Substitutions in a minibinder designed against a cyanobacterial DUF2949 protein

The target was a DUF2949 domain-containing protein from Cyanophyceae, represented by what may be a single domain.

Target sequence: MSPSEQNQKLVRFLQQELNIPAESIALVQRHPELPYSSFPMLLWRYGLITIGQLERIFDWLDHSLCHSANQL

Starting design, an 80-residue minibinder: QYLVLLIFDSKGRVRPSEYPVEKISGVVAEEYYGHIITRFRYKDSTIFIVKDSKGNIIAAYDNDNDILRALLRIRAIARQ

This is the structural model for those sequences.
């Protein structure tokens, strides 16, 4: 899965499963640090998600990355 | 009036760092599997502190990758 496709799926997960406001997601998407920091870590570091929500994102990422690696 | 931390890197090496308490801002603490995960802002950086359930500082980190790795280790141990 390409990085762009993974990011789109992550944003959907944030909105649909974690109910993160679109405004919060957009704020981080425009952040100049984004190329050098991971999107979930920026969300957490800026107080936009809790550590429990961060854990759910990591669980989702682990599943997604493992699935993508298996497809090649 | 200094907070003194041993900052851990990805290879487990430590360095001492001192943070003037009056220059620290944005303090947040959250519980995670019997640990207290604290972060604060200092200048352009975020500093992370991991405390055990008794409040003892057991590690500190100055970047996202190192704290992420610590959180994943805490989770992995807790889920054994």
């Amino acid at each position: 899965m390409s990085p762009s496709e993974q990011n789109q799926k992550l944003v959907r997960f944030l909105q649909q499963e974690l109910n993160i406001p679109a405004e919060s997601i957009a704020l981080v998407q425009r952040h100049p640090e984004l190329p050098y920091s991971s999107f979930p870590m920026l969300l957490w570091r800026y107080g936009l998600i809790t550590i429990g929500q961060l854990e759910r994102i990591f669980d989702w990422l682990d599943h997604s990355l493992c699935h993508s690696a298996n497809q090649l | 009036q200094y907070l003194v931390l041993l900052i851990f890197d990805s290879k487990g090496r430590v360095r001492p760092s001192e943070y003037p308490v009056e220059k620290i801002s944005g303090v947040v603490a959250e519980e995670y599997y019997g640990h207290i995960i604290t972060r604060f802002r200092y200048k352009d950086s975020t500093i992370f502190i991991v405390k055990d359930s008794k409040g003892n500082i057991i590690a500190a980190y100055d970047n996202d990758n190192d704290i992420l790795r610590a959180l994943l280790r805490i989770r992995a141990i807790a889920r054994q």

The largely helical site on the target combined nonpolar Met41, Trp44, Ile51, Leu54 and Phe58 with basic Arg45, acidic Glu55, Asp59 and Asp62, and loop residues Ser37 and Ser38. All structures and effects described here came from structure prediction, and binding was never measured. Each variant altered the binder and was compared with the working design, the best obtained up to that point.

Variant 1 combined p.Phe48Leu and p.Arg75Asn. The strand residue Phe48 had rested against target Trp44 and Arg45, while helical Arg75 had touched target Glu55 and formed salt bridges with Asp59 and Asp62. The pair was predicted to be very harmful, and no reliable binding mode emerged. Loss of the aromatic surface, the charge pairing or both could have been responsible.

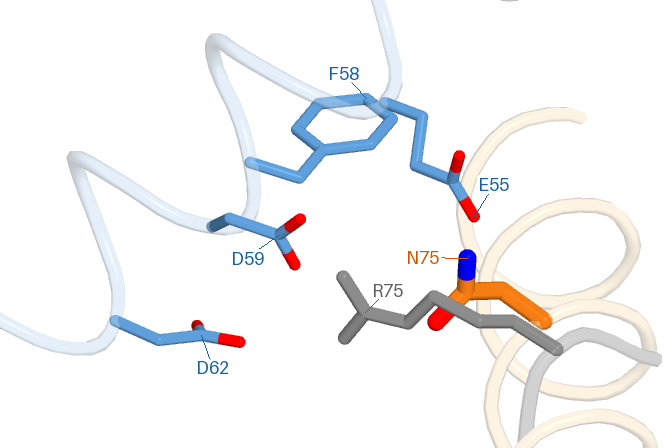
The p.Arg75Asn variant laid onto the earlier pose near target Glu55, Phe58, Asp59 and Asp62, with the old side chain gray, the new one orange and target residues blue. Only one of the repeated predictions is pictured each time, with dashes for its possible hydrogen bonds; the text follows the consensus of the predictions, so the two can differ.

Variant 2 paired p.Phe48Asp with p.Leu68Tyr, replacing a helical leucine that had lain against target Met41 and Phe58. The predicted effect was harmful. Tyr68 kept the leucine's partners, whereas Asp48 touched target Trp44 but not Arg45. A small carboxylate may have been a poor substitute for the ring, although the tyrosine could also have contributed.

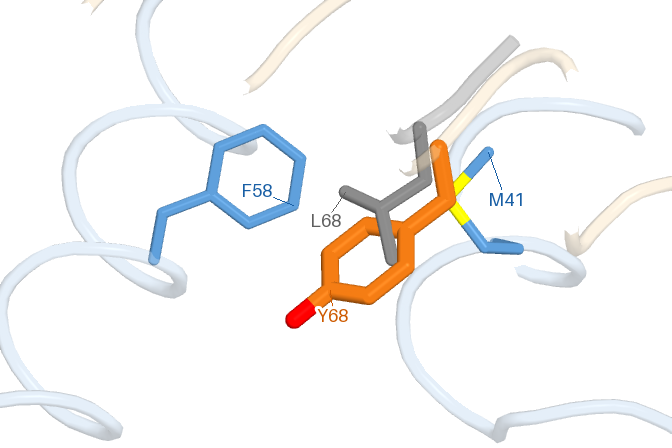
The p.Leu68Tyr substitution beside target Met41 and Phe58.

In variant 3, p.Tyr33Lys accompanied p.Arg39Ala. The loop residue Tyr33 had hydrogen-bonded to target Glu55; Arg39, on a strand, had lain against target Trp44 and Arg45 and hydrogen-bonded to their backbone. Together the substitutions were predicted to be severely harmful, leaving the binder's placement uncertain. Alanine could not supply those side-chain bonds, but its effect was inseparable from the lysine's.

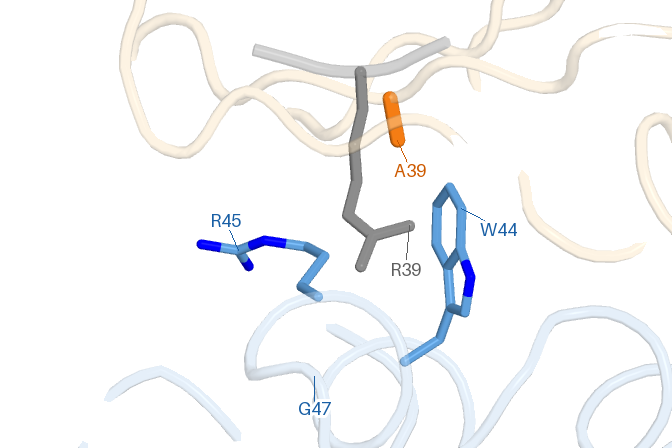
The p.Arg39Ala substitution near target Trp44, Arg45 and Gly47.

Variant 4 carried p.Ile37Gln, at a strand position that had contacted target Trp44 and Ile51. It was predicted to be very harmful. No dependable complex was obtained, plausibly because a polar amide was ill suited to lying between nonpolar side chains.

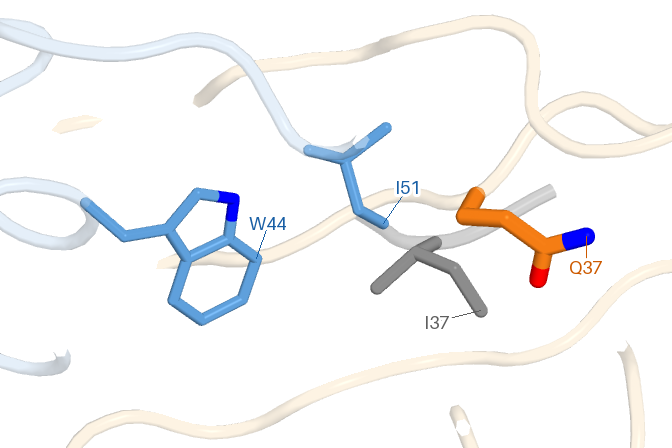
The p.Ile37Gln substitution beside target Trp44 and Ile51.

Variant 5 introduced p.Glu30Lys and p.Arg75Trp. Glu30, on a strand, had hydrogen-bonded to target Trp44 and the Ile51 backbone, and Arg75 had paired with the target's aspartates. The combination was predicted to be harmless, though no improvement, and was not retained. The binder shifted: Lys30 had no stable partner, Trp75 lay against target Ile51 and Glu55, and binder Tyr32 and Tyr33 lost their hydrogen bonds to Glu55. New bonds from binder Asp64 and Asn65 to target Ser38 may have helped offset the losses.

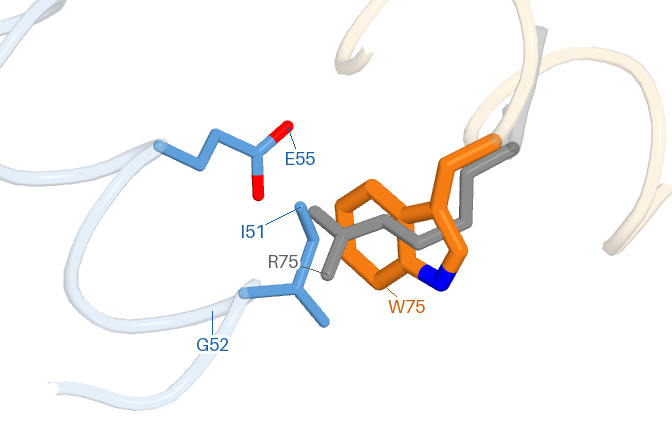
The p.Arg75Trp substitution near target Ile51, Gly52 and Glu55, with the old binder laid onto the new pose.

Variant 6 changed the helix through p.Leu71Phe and p.Arg79Tyr. Leu71 had touched target Trp44 and Ile51, and Arg79 had formed salt bridges with target Glu55 and Asp59. The prediction was of a strongly harmful effect, with no settled arrangement of the chains. Removing a positive charge opposite acidic residues was a possible cause, though this variant could not separate the substitutions.

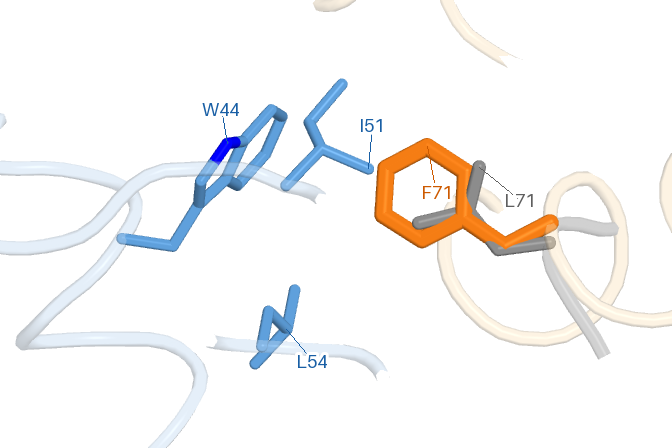
The p.Leu71Phe substitution near target Trp44, Ile51 and Leu54.

Variant 7 contained only p.Arg39Asn, shortening the residue that had bonded to the backbone of target Trp44 and Arg45. This was predicted to be harmful. Asn39 only grazed Trp44, and binder Tyr32 lost hold of target Glu55. Asparagine, although a hydrogen-bond donor, was probably too short to reach the backbone.

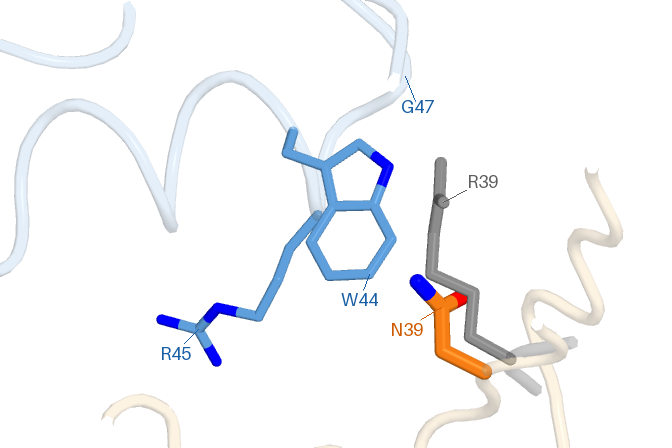
The p.Arg39Asn substitution near target Trp44, Arg45 and Gly47.

Variant 8 replaced the same backbone-bonding arginine through p.Arg39Leu. The substitution was predicted to be very harmful, and the binder could not be placed reliably. Leucine offered neither arginine's reach nor its donors, suggesting that nonpolar contact alone was insufficient here.

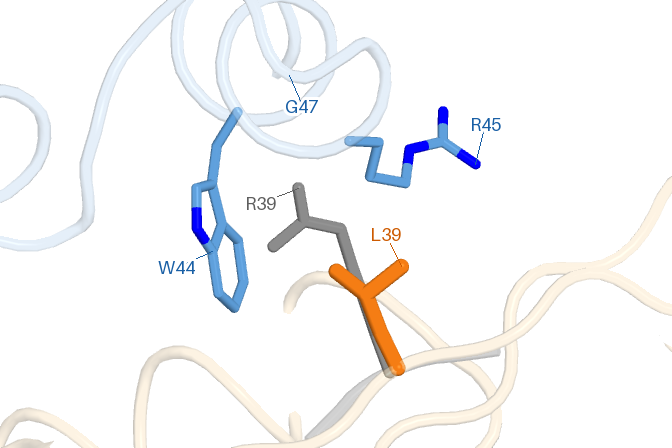
The p.Arg39Leu substitution near target Trp44, Arg45 and Gly47.

Variant 9 combined p.Ser17Glu, at a strand position without stable target contact, and p.Ile67Met, at a helical position touching target Trp44. The pair was predicted to be helpful and became the working design. Glu17 remained uninvolved, while Met67 rested against target Met41. Binder Arg75 gained a salt bridge to target Glu55 and contact with Phe58, and binder Leu71 drew away from target Ile51. Flexible methionine may have let the helix settle more favorably, but an indirect contribution from Glu17 could not be excluded.

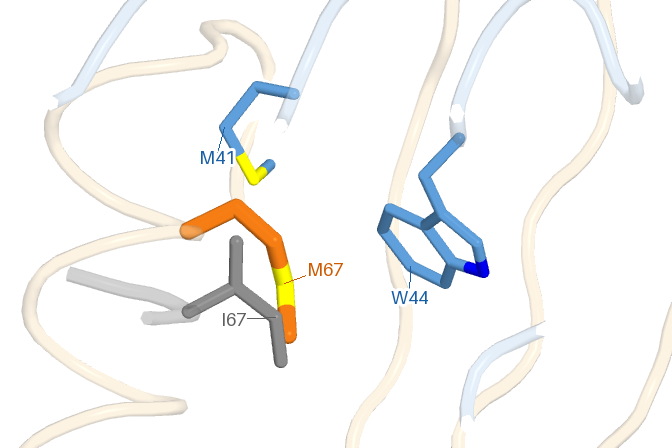
The p.Ile67Met substitution beside target Met41 and Trp44.

In variant 10, p.Glu30Leu replaced the carboxylate bonded to target Trp44 and the Ile51 backbone. It was predicted to be highly harmful and yielded no trustworthy binding mode. Those hydrogen bonds probably anchored this orientation; variant 5 had managed without them, but with a second substitution and a shifted binder.

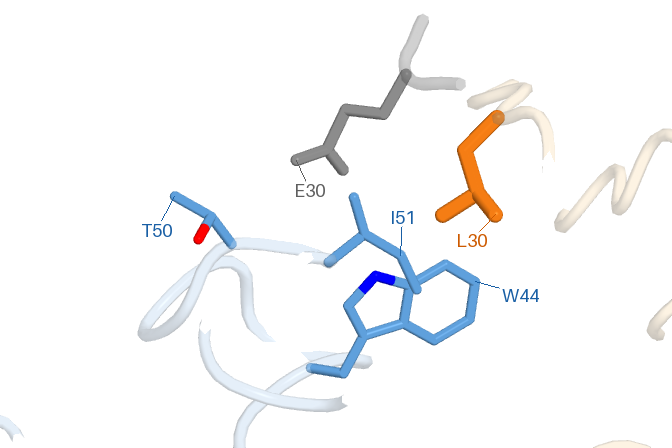
The p.Glu30Leu substitution near target Trp44, Thr50 and Ile51.

Variant 11 carried p.Leu71Tyr, where the leucine now only brushed target Met41, Trp44, Ile51, Leu54 and Phe58. The predicted effect was very harmful. Tyr71 contacted target Ile51, Leu54, Glu55 and Phe58 and hydrogen-bonded to the Glu55 backbone, but binder Leu72 lost target Phe58 and binder Arg75 lost target Glu55. Accommodating the hydroxyl-bearing ring may have displaced its neighbors on the helix.

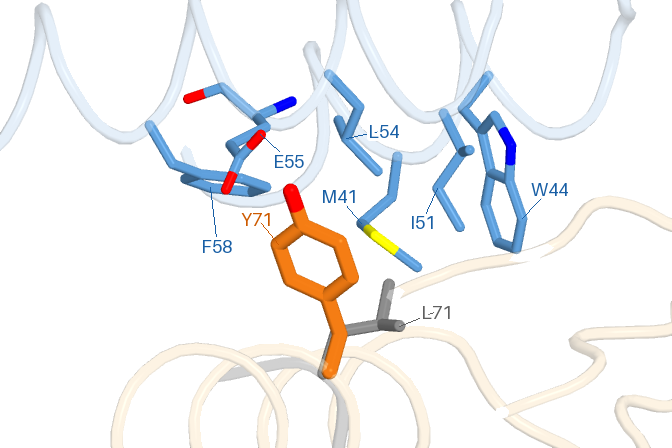
The p.Leu71Tyr substitution among target Met41, Trp44, Ile51, Leu54, Glu55 and Phe58.

Variant 12 joined p.Arg39Leu with p.Asp64Arg. Arg39 had bonded to the target Trp44 backbone, and helical Asp64 had touched target Met41 and formed a salt bridge with Arg45. The combination was predicted to be severely harmful, with no well-defined complex. Arg64 would have faced a like charge, but p.Arg39Leu had been very damaging alone, so the cost of the reversal remained unknown.

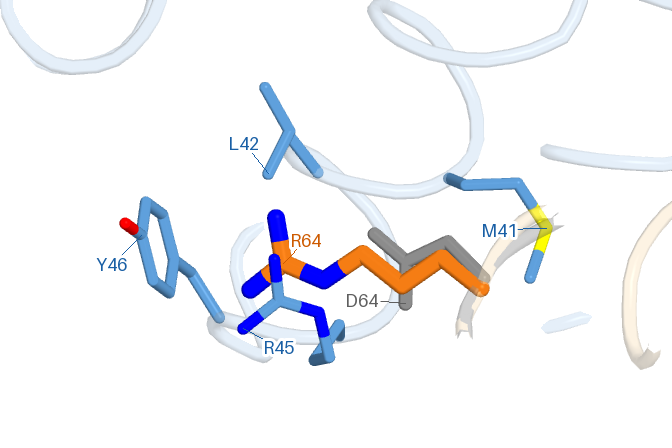
The p.Asp64Arg variant laid onto the earlier pose near target Met41, Leu42, Arg45 and Tyr46.

Variant 13 introduced p.Leu68Glu at the position lying against target Met41 and Phe58. It was predicted to be helpful and was adopted as the working design. Glu68 preserved those contacts and added a hydrogen bond to target Ser38. Its methylene groups apparently stood in for leucine while its carboxylate reached the polar loop.

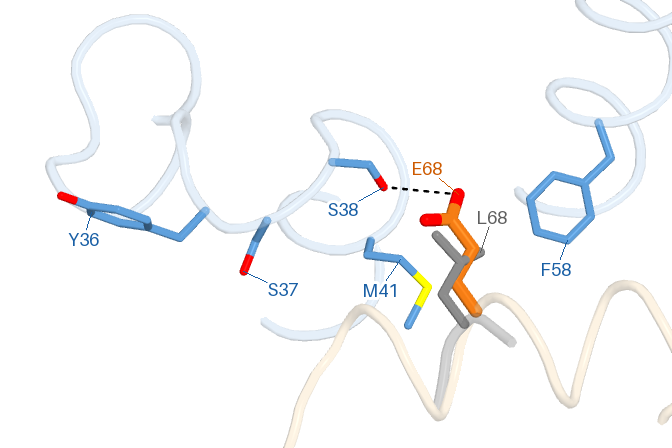
The p.Leu68Glu substitution near target Tyr36, Ser37, Ser38, Met41 and Phe58.

Variant 14 comprised p.Tyr33His and p.Arg75Asn. Tyr33 had touched and hydrogen-bonded to target Glu55, while Arg75 had contacted target Phe58 and paired with Glu55, Asp59 and Asp62. This variant was predicted to be harmful. His33 kept the hydrogen bond but not the packing, and Asn75 only skimmed Glu55 and Asp59. The missing salt bridges, with no large side chain to compensate, were a plausible cause, although neither substitution was isolated.

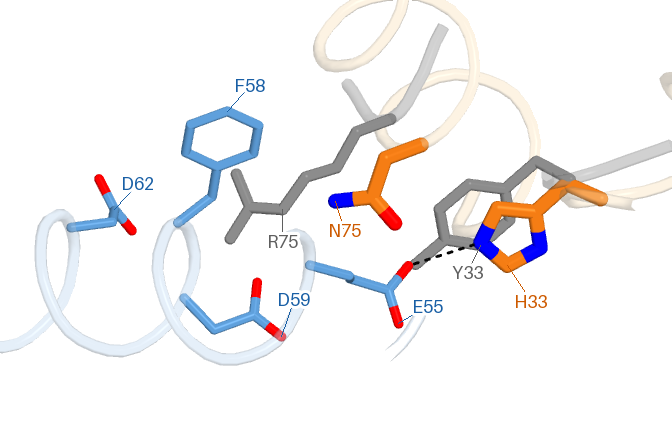
The p.Arg75Asn and p.Tyr33His substitutions near target Glu55, Phe58, Asp59 and Asp62.

Variant 15 carried p.Leu71Phe alone, enlarging the leucine that sat loosely over the target's nonpolar patch. It was predicted to be harmless but offered no gain, so leucine was kept. Phe71 lay against target Met41, Trp44, Ile51, Leu54 and Phe58; the contacts did not explain why this fuller packing brought no benefit. Its tolerance pointed toward the hydroxyl as the difficulty in variant 11 and p.Arg79Tyr in variant 6, although the backgrounds differed.

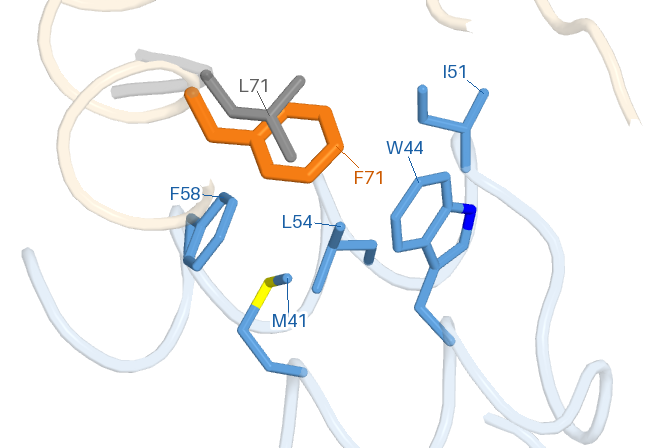
The p.Leu71Phe substitution among target Met41, Trp44, Ile51, Leu54 and Phe58.

Variant 16 combined p.Glu30Phe and p.Leu72Ile. Glu30 had bonded to target Trp44 and Ile51, and helical Leu72 had rested on target Phe58. The pair was predicted to be very harmful, and the binder found no convincing position. This was consistent with the earlier nonpolar replacement of Glu30, though β-branched isoleucine might also have disturbed the helix.

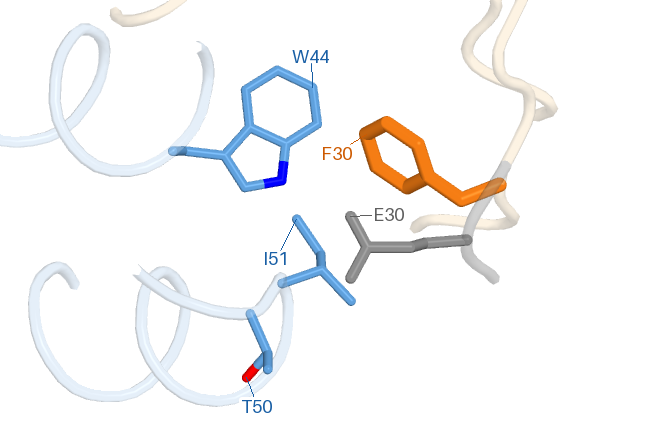
The p.Glu30Phe substitution near target Trp44, Thr50 and Ile51.

The best design overall was variant 13, carrying p.Ser17Glu, p.Ile67Met and p.Leu68Glu. It was predicted to be far better than the starting design, and its interface was modelled with confidence.

Final sequence: QYLVLLIFDSKGRVRPEEYPVEKISGVVAEEYYGHIITRFRYKDSTIFIVKDSKGNIIAAYDNDNDMERALLRIRAIARQ

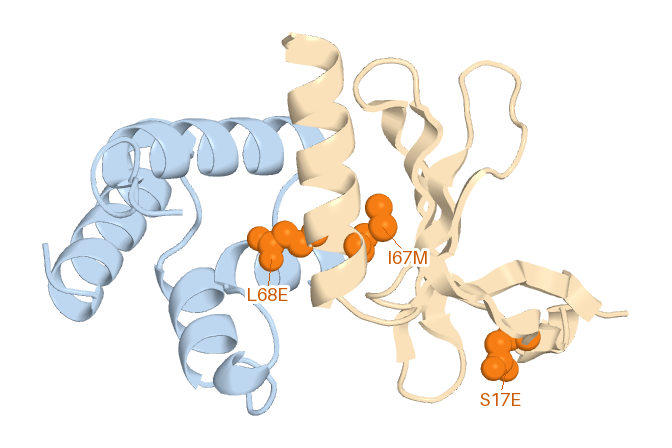
The whole final complex, with the target pale blue, the binder pale orange and side chains differing from the start shown as orange spheres.

Overall, the predictions favored nonpolar cover for target Trp44 and Ile51, flanked by specific polar bonds. On the binder's strands, this meant hydrophobic Ile37, a carboxylate at position 30 to bond with Trp44 and the Ile51 backbone, and the long donor Arg39 to reach the backbone of Trp44 and Arg45. On the helix, Glu68 combined packing on target Met41 and Phe58 with a bond to Ser38, and position 71 accepted leucine or phenylalanine. Support was less direct for binder Phe48 and Met67 as packing residues, Tyr32 and Tyr33 as donors to target Glu55, Asp64 opposite target Arg45, and Arg75 and Arg79 opposite the target's acidic patch, since none was changed alone. The predictions argued against a polar amide at position 37, shorter or nonpolar residues at 39, nonpolar residues at 30 and tyrosine at 71, and they did not reward added contact for its own sake.